# Optimising an antibody Fv against the sulfur carrier protein ThiS

## Target and site

The target was ThiS from a Bacteroidales bacterium, a small ubiquitin-like protein that carries sulfur for thiamin synthesis. The binder was an antibody Fv, made of a heavy-chain and a light-chain variable domain. Structures and outcomes alike were computed, not measured, so every effect described here is a plausible prediction that awaits testing.

Target sequence: MTIYLNNEPIKLEKSIFLSDFLKQKNISTQGIAIAIDQTIIPRTQWEETLLMPDQKILIIHAVTGG

Starting binder: VH: DVQLQESGPGLVKPSQSLSLTCTVTGYSITSAGLFNWIRQFPGNKLEWMGYINFSGRTYYNPSLKSRISITRDTSKNQFFLQLNSVTTEDTATYYCAIIRRSKNYWGQGTLVTVSA VL: DIVLTQSPTIMSVSPGEKVTLTCSASSSVNSQLFYWYQQKPGSSPKVWIYSASKLASGVPARFSGSGSGTSYSLTISSMEAEDAASYFCLQIESTSLTFGGGTKLELK

Backbone model:
């Protein structure tokens, strides 16, 4: 299956939960928010969010220094 | 507490459409999970019918794909089943269910009988 | 399409006996998305085991799950009267869900 991370295609062998995907890709979770198909996924739901074929995942970094 | 409640007619005539509503309280239908319709036939067999996900994408059992539609109203926190062209073989208890990794929530089910 | 096969359809077991229920898949399935459900008459199914081997909240420690690929099992170390129920396996593959046909577990 294919998903998109910041517009780049990523091939996955099997369905995976969002939290497991982030660990597999060694993505730092500090200071980020995640949207899938334009829906913000609260951090408390990452372990329960199943990634589906052709979903568009956007990592949004928090602005620091305010 | 998360609660799901199925509602709709319990008796439908052959060739008509079956329409059911799942009303969800205590959990947003835009939150993580698969929002499913599942039916259980006389004799206890379970059949997954389809789901709508948090972003509104729908996926259907191929055996029903020509007859089924699942939609939602996020402002009412409800999702809906429409099954067209029913026959007596569609007589079953219909459940709505939220399926997540570790926690699943099911309604109590509603019996729909298809009879002339 | 994946087919999940549970046999036998009915199993009778004496109190205190070890129980093993099996579920066979027609092709390899993702164990992280493999479930067991318990259902008693008049009630909706309840998740009993998730991710093939993890107990759902409130499930007694006498239950365990195991398996990978095409072969999965649910084990009860010592049968209790309250364990009499129908048990269904479920797998999620990408965009679809498949239930097994169920095994009715009865107290002898």
């Amino acid at each position: 299956m294919t998903i998109y991370l910041n517009n780049e295609p990523i091939k996955l062998e099997k369905s995976i939960f969002l939290s497991d995907f982030l660990k597999q890709k060694n993505i730092s979770t500090q200071g980020i928010a995640i949207a899938i198909d334009q829906t913000i996924i609260p951090r408390t739901q990452w372990e329960e969010t199943l990634l589906m074929p052709d979903q568009k995942i956007l990592i949004i970094h928090a602005v620091t220094g305010g | 507490d998360v609660q799901l409640q199925e509602s709709g007619p319990g008796l439908v005539k052959p060739s008509q459409s079956l329409s059911l509503t799942c009303t969800v309280t205590g959990y947003s239908i835009t939150s993580a999970g698969l929002f499913n319709w599942i039916r259980q036939f006389p004799g206890n067999k379970l059949e997954w019918m389809g789901y709508i996900n948090f972003s509104g994408r729908t996926y259907y059992n191929p055996s029903l794909k020509s007859r089924i539609s699942i939609t939602r109203d996020t402002s009412k926190n409800q999702f809906f089943l429409q099954l067209n062209s029913v026959t007596t073989e569609d007589t079953a208890t219909y459940y709505c269910a939220i399926i997540r990794r570790s926690k699943n929530y099911w309604g109590q089910g509603t019996l729909v009988t298809v009879s002339a | 399409d994946i087919v999940l096969t549970q046999s036998p359809t009915i199993m009778s077991v004496s109190p205190g006996e070890k129980v093993t229920l099996t579920c066979s898949a027609s092709s390899s399935v993702n164990s992280q998305l493999f479930y067991w459900y318990q259902q008693k008459p008049g009630s909706s199914p309840k998740v009993w085991i998730y991710s093939a081997s993890k107990l759902a909240s409130g499930v007694p420690a006498r239950f365990s799950g195991s398996g990978s690929g095409t072969s999965y099992s649910l084990t009860i170390s010592s049968m209790e009267a309250e364990d009499a129920a129908s048990y269904f396996c479920l797998q999620i593959e990408s965009t679809s869900l498949t239930f097994g046909g169920g095994t009715k577990l009865e107290l002898k």

Residues are numbered sequentially along each chain shown, not by an antibody scheme.

In the starting model, the site combined an acidic patch (target Asp20, Glu47, Glu48), a greasy surface (target Phe17, Ile36, Ile41, Leu50, Met52) and an exposed loop around target Ser15. Heavy-chain Arg100 and Arg101 faced the acids, heavy-chain Phe54 covered Ile36 and Ile41, and the light chain held the Ser15 loop.

## CDR-H1 and the heavy-chain arginines

Trial 1 tested heavy-chain A32Y. I'd call A32Y a clear loser for predicted binding, by a large margin, and it was dropped. Ala32 had made a backbone hydrogen bond to target Gln45 and sat against Gln45, Glu48 and Thr49. Tyr32 instead touched Ile41, Thr49 and Leu50, with a side-chain hydrogen bond to the backbone of Leu50. The larger ring probably could not keep alanine's close fit.

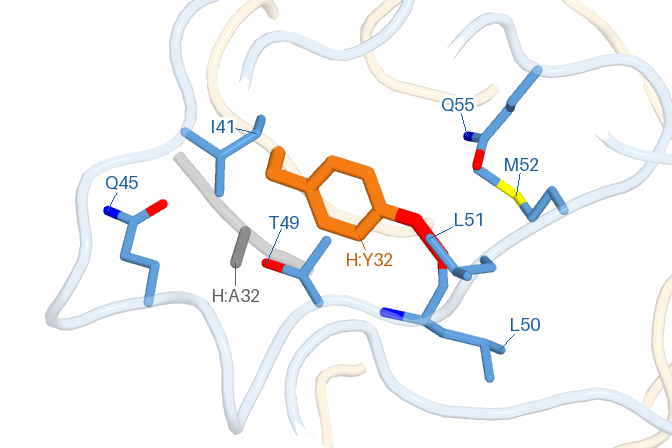
Close-up of heavy-chain A32Y, with the old side chain in gray, the new one in orange and target residues including Gln45, Thr49 and Leu50 in blue. The close-ups each come from a single predicted structure, whose polar contacts are dashed; the discussion ignores those that don't recur across predictions.

Trial 2 combined heavy-chain R57N + R101L. Applied to the running best, R57N + R101L was predicted to disfavor binding strongly, and it was not kept. Arg57 had formed a salt bridge with target Asp37, and Arg101 one with target Asp20. With both replaced, the model no longer placed either residue reliably against the target. Losing two positive charges that faced acids is a likely cause, but the pair cannot show which loss mattered.

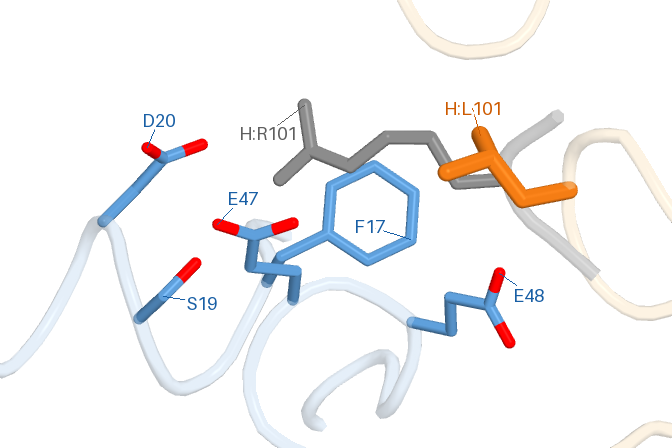
Close-up of heavy-chain R101L near target Phe17, Asp20, Glu47 and Glu48.

## The CDR-H2 surface

Trial 3 tested heavy-chain Y51I. Here's my read on Y51I: probably a gain in affinity, by prediction, and it became the running best. Tyr51 had rested on target Met52, which Ile51 only grazed. Heavy-chain Leu34 now reached Met52, and Tyr59 gained contact with Pro53, including a hydrogen bond to its backbone. Contacts from Arg101 and Ser102 to Glu48 dropped out. The smaller side chain may have made room for its neighbours, though the mixed contacts do not settle it.

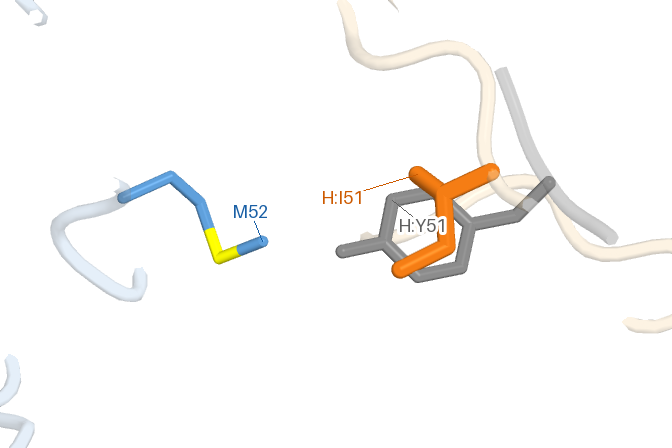
Close-up of heavy-chain Y51I beside target Met52.

Trial 4 tested heavy-chain S55P. I'd call S55P neutral for predicted binding, and the running best stayed as it was. Ser55 had only brushed target Ile36, Asp37 and Thr39, while Pro55 sat more firmly against Asp37. A nonpolar ring probably gains little from a charged neighbour.

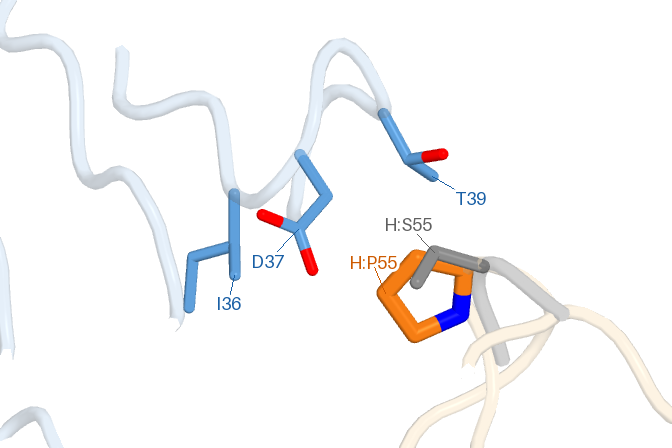
Close-up of heavy-chain S55P with target Ile36, Asp37 and Thr39.

## The light-chain edge and Arg101

Trial 5 combined light-chain N30T + Y35L. Applied to the running best, N30T + Y35L was predicted to disfavor binding, and it was set aside. Asn30 had lain against target Lys14, with a side-chain hydrogen bond to the backbone of Ser15; Thr30 merely skimmed Lys14. Position 35 had no steady contact before or after. Heavy-chain contacts to Glu48 returned, but light-chain Glu93 lost its hydrogen bond to Ser15. Threonine's shorter side chain may explain the lost grip, though Y35L was not tested separately.

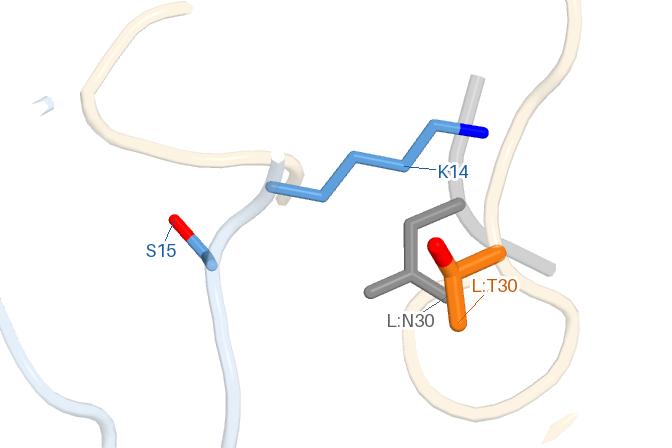
Close-up of light-chain N30T with target Lys14 and Ser15.

Trial 6 combined heavy-chain R101I with light-chain E93I. Here's my read on R101I + E93I: probably a large loss in affinity, by prediction, so neither was retained. Arg101 had bridged to target Asp20 and bonded to the backbone of Glu47 through its side chain, and to Glu48 through its own backbone. Ile101 kept only nonpolar contact with Phe17 and Glu48. Light-chain Ile93 lost Glu93's hold on Lys14 and Ser15. Uncharged isoleucine cannot replace arginine's salt bridge, a likely part of the loss.

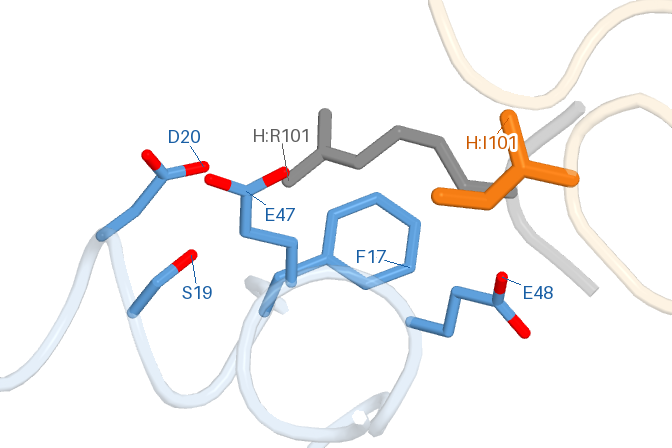
Close-up of heavy-chain R101I near target Phe17, Asp20, Glu47 and Glu48.

## Around Met52 and Glu48

Trial 7 combined heavy-chain G33A + Y59D. I'd call G33A + Y59D a loser for predicted binding, and the running best stood. Tyr59 had covered target Met52 and Pro53 and hydrogen-bonded to the Pro53 backbone; Asp59 held nothing steadily. Gly33 had grazed Glu48, and Ala33 had no steady contact. A small, charged side chain probably suits the greasy Met52 surface poorly, but the share due to G33A is unknown.

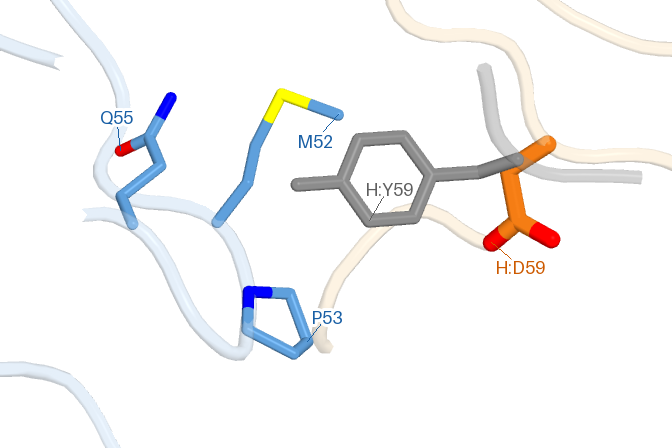
Close-up of heavy-chain Y59D with target Met52, Pro53 and Gln55.

Trial 8 tested heavy-chain R100N. Applied to the running best, R100N was predicted to be binding-neutral, and it was not carried forward. Arg100 had formed a salt bridge with target Glu48. Asn100 still touched Glu48 but could not form that bridge. Arg101 and Ser102 regained contacts to Glu48, which may have offset the loss.

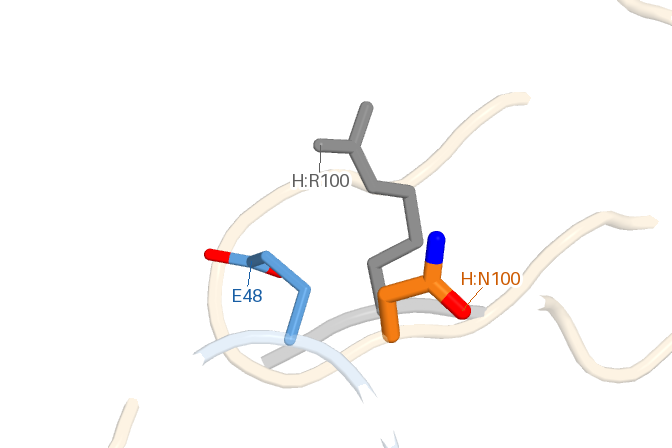
Close-up of heavy-chain R100N beside target Glu48.

Trial 9 combined heavy-chain S31H + N53T + R101Y with light-chain N30Y. Here's my read on this set: probably a loss in affinity, by prediction, and it was discarded. Tyr101 kept contact with target Phe17 but gave up the links to Asp20, Glu47 and Glu48. Light-chain Tyr30 stayed on Lys14 without the hydrogen bond to Ser15. His31 gained contact with Gln45, while Thr53 lost a faint touch on Gln55. The missing positive charge at 101 is a plausible cause, but four changes came together.

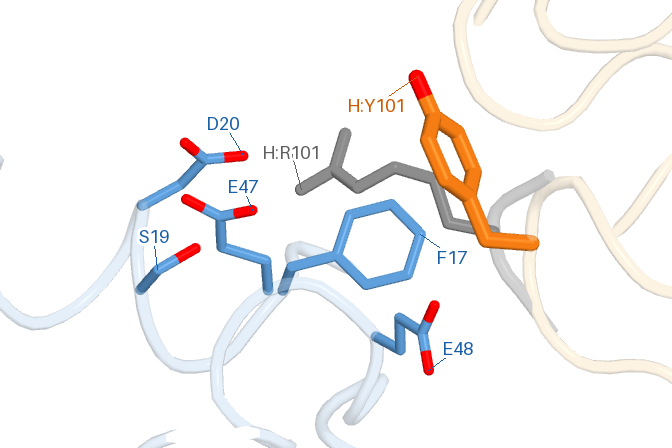
Close-up of heavy-chain R101Y near target Phe17, Asp20, Glu47 and Glu48.

Trial 10 combined heavy-chain Y59L with light-chain N30G. I'd call Y59L + N30G a loser for predicted binding, and it went no further. Leu59 still covered target Met52 but lost Tyr59's contacts with Pro53. Light-chain Gly30 gave up the hydrogen bond to Ser15 and only skimmed Lys14. Glycine has no side chain with which to hold the loop, a possible reason, though the two effects cannot be separated.

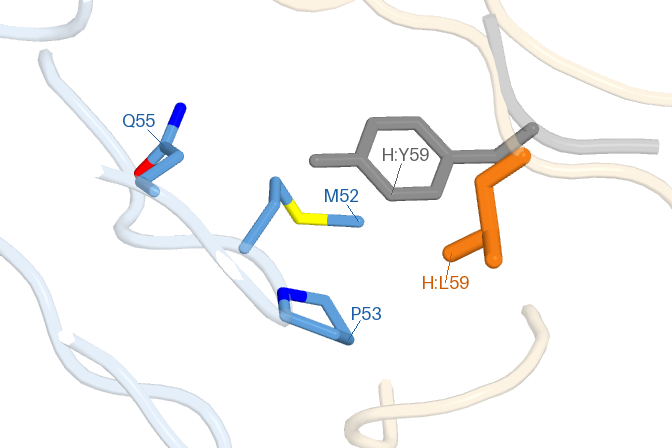
Close-up of heavy-chain Y59L with target Met52, Pro53 and Gln55.

## CDR-H2 facing Asp37

Trial 11 combined heavy-chain N53I + S55N + R57S with light-chain Q32E. Applied to the running best, this set was predicted to favor binding, and it became the new running best. Arg57 had bridged to target Asp37; Ser57 touched nothing steadily, while Asn55 now hydrogen-bonded to Asp37. Ile53 grazed Met52 and Gln55, and light-chain position 32 had no steady contact before or after. Polar Asn55 may have partly stood in for Arg57, but several other contacts were lost, and the contacts do not explain the gain.

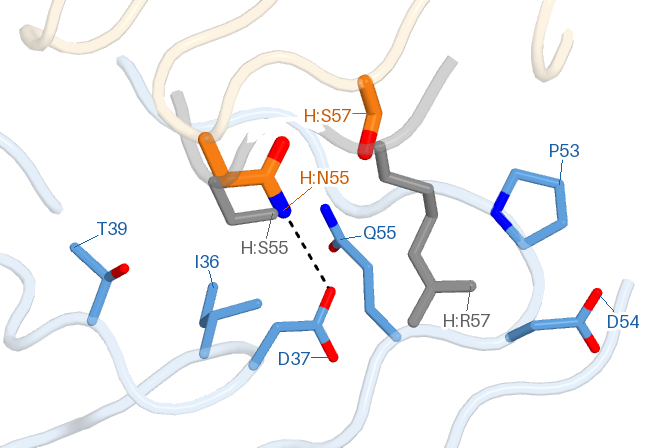
Close-up of heavy-chain R57S and S55N with target Ile36, Asp37, Thr39 and Asp54.

## Gly33, Trp59 and the acidic patch

Trial 12 tested heavy-chain G33K. Here's my read on G33K: probably a large loss in affinity, by prediction, and it was rejected. Gly33 had just touched target Glu48; Lys33 lay fully against it, while Ala32 lost its own contact there. Opposite charges should attract, so the likelier problem is bulk where glycine had fitted.

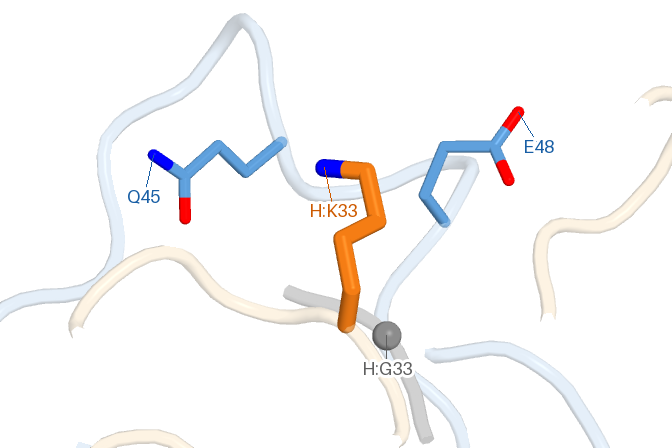
Close-up of heavy-chain G33K with target Gln45 and Glu48.

Trial 13 combined heavy-chain Y59W + R100G. I'd call Y59W + R100G a winner for predicted binding, and it became the running best. Trp59 covered target Met52, as Tyr59 had. Gly100 gave up the salt bridge with Glu48, while Ser102 regained hydrogen bonds to Glu48 and Arg101 added one to Ser19. Tryptophan's broad aromatic surface plausibly suits Met52, though the pair leaves the credit undivided.

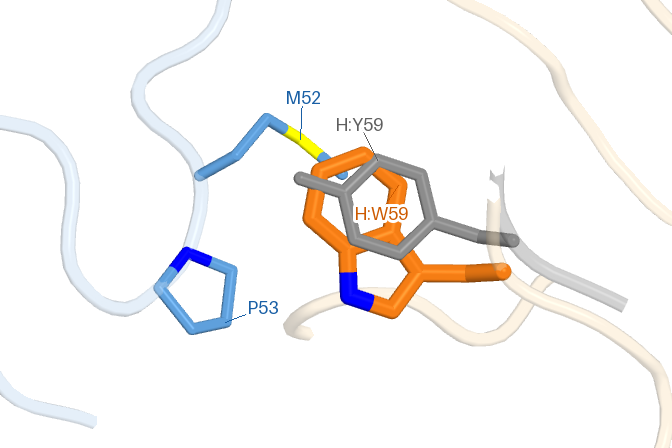
Close-up of heavy-chain Y59W with target Met52 and Pro53.

Trial 14 tested heavy-chain G33D. Applied to the running best, G33D was predicted to disfavor binding, and it was left out. Asp33 put a negative charge close to target Glu48, where Gly33 had only a light touch. Repulsion between like charges is the probable reason, even though Arg101 gained a salt bridge with Glu47.

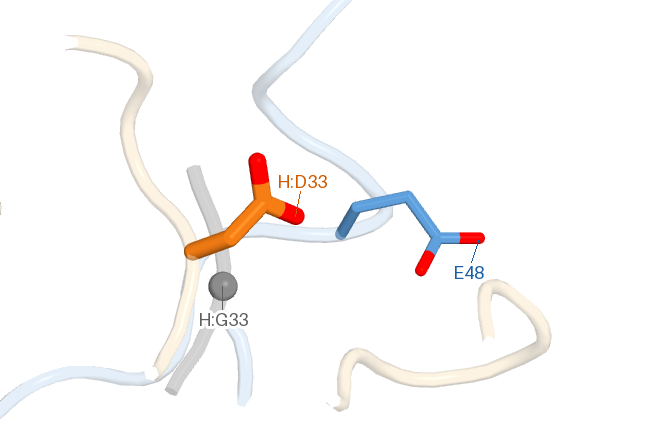
Close-up of heavy-chain G33D beside target Glu48.

## Phe54 and Arg101

Trial 15 tested heavy-chain F54I. Here's my read on F54I: probably a loss in affinity, by prediction, and Phe54 stayed. Phe54 had covered target Ile36, Thr39 and Ile41; Ile54 kept only Thr39. The smaller side chain probably left greasy surface uncovered.

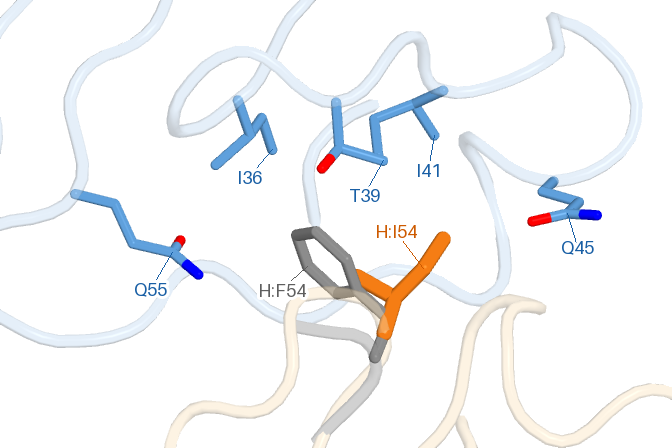
Close-up of heavy-chain F54I with target Ile36, Thr39 and Ile41.

Trial 16 combined heavy-chain R101D with light-chain E93D. I'd call R101D + E93D a heavy loser for predicted binding, and it was turned down. Asp101 kept Phe17 and a backbone hydrogen bond to Glu48 but lost the links to Ser19, Asp20 and Glu47. Light-chain position 93 made only slight contact either way. Reversing the charge at 101 beside an acidic patch is the likely problem, though E93D was not isolated.

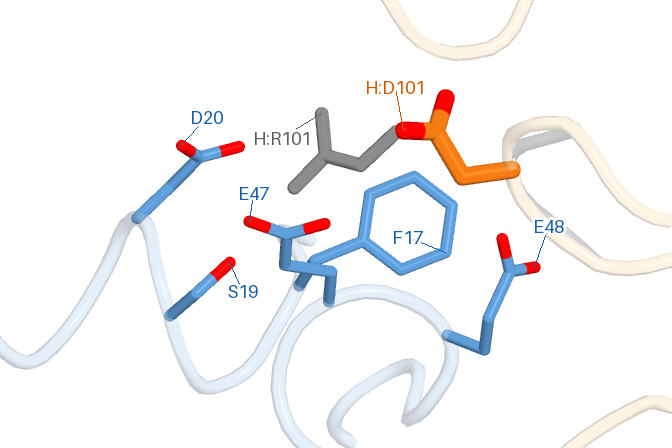
Close-up of heavy-chain R101D near target Phe17, Ser19, Asp20, Glu47 and Glu48.

The overall best was therefore the design from trial 13, predicted to bind far better than the start. It carried heavy-chain Y51I + N53I + S55N + R57S + Y59W + R100G and light-chain Q32E.

Final binder: VH: DVQLQESGPGLVKPSQSLSLTCTVTGYSITSAGLFNWIRQFPGNKLEWMGIIIFNGSTWYNPSLKSRISITRDTSKNQFFLQLNSVTTEDTATYYCAIIGRSKNYWGQGTLVTVSA VL: DIVLTQSPTIMSVSPGEKVTLTCSASSSVNSELFYWYQQKPGSSPKVWIYSASKLASGVPARFSGSGSGTSYSLTISSMEAEDAASYFCLQIESTSLTFGGGTKLELK

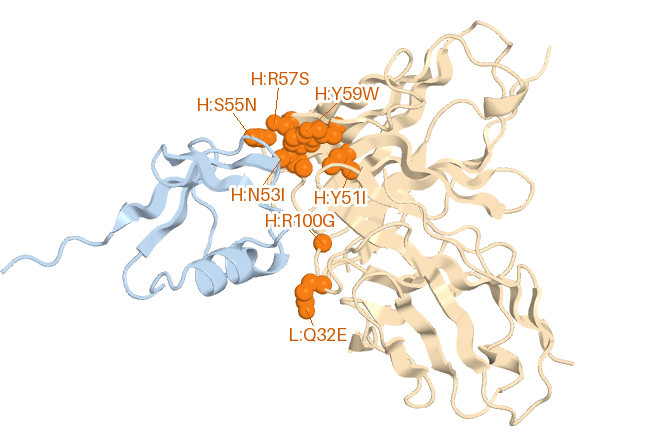
The whole final complex, with the target in pale blue, the binder in pale orange and the side chains that differ from the start as orange spheres.

## What this target wants from a binder

The predictions favored a long, positively charged side chain at heavy-chain 101, facing target Asp20 and the Glu47 backbone. Leucine, isoleucine, tyrosine and aspartate all lost there, though always alongside other substitutions. Arg100 looked more expendable: asparagine was neutral, and glycine was part of a gain.

Small residues suited CDR-H1. Tyrosine at 32 and lysine or aspartate at 33 each lost on their own, so bulk or negative charge near target Glu48 is best avoided.

In CDR-H2, Phe54 was favored over isoleucine for covering Ile36 and Ile41. Position 51 did better with isoleucine than tyrosine. At 59, a broad aromatic seemed to suit Met52: tryptophan was part of a gain, while aspartate and leucine were parts of losses. Near Asp37, Asn55 with Ser57 belonged to a gaining set, so Arg57 did not appear essential.

On the light chain, Asn30 is worth keeping for its hydrogen bond to the Ser15 backbone. Threonine, tyrosine and glycine all lost there, but never alone.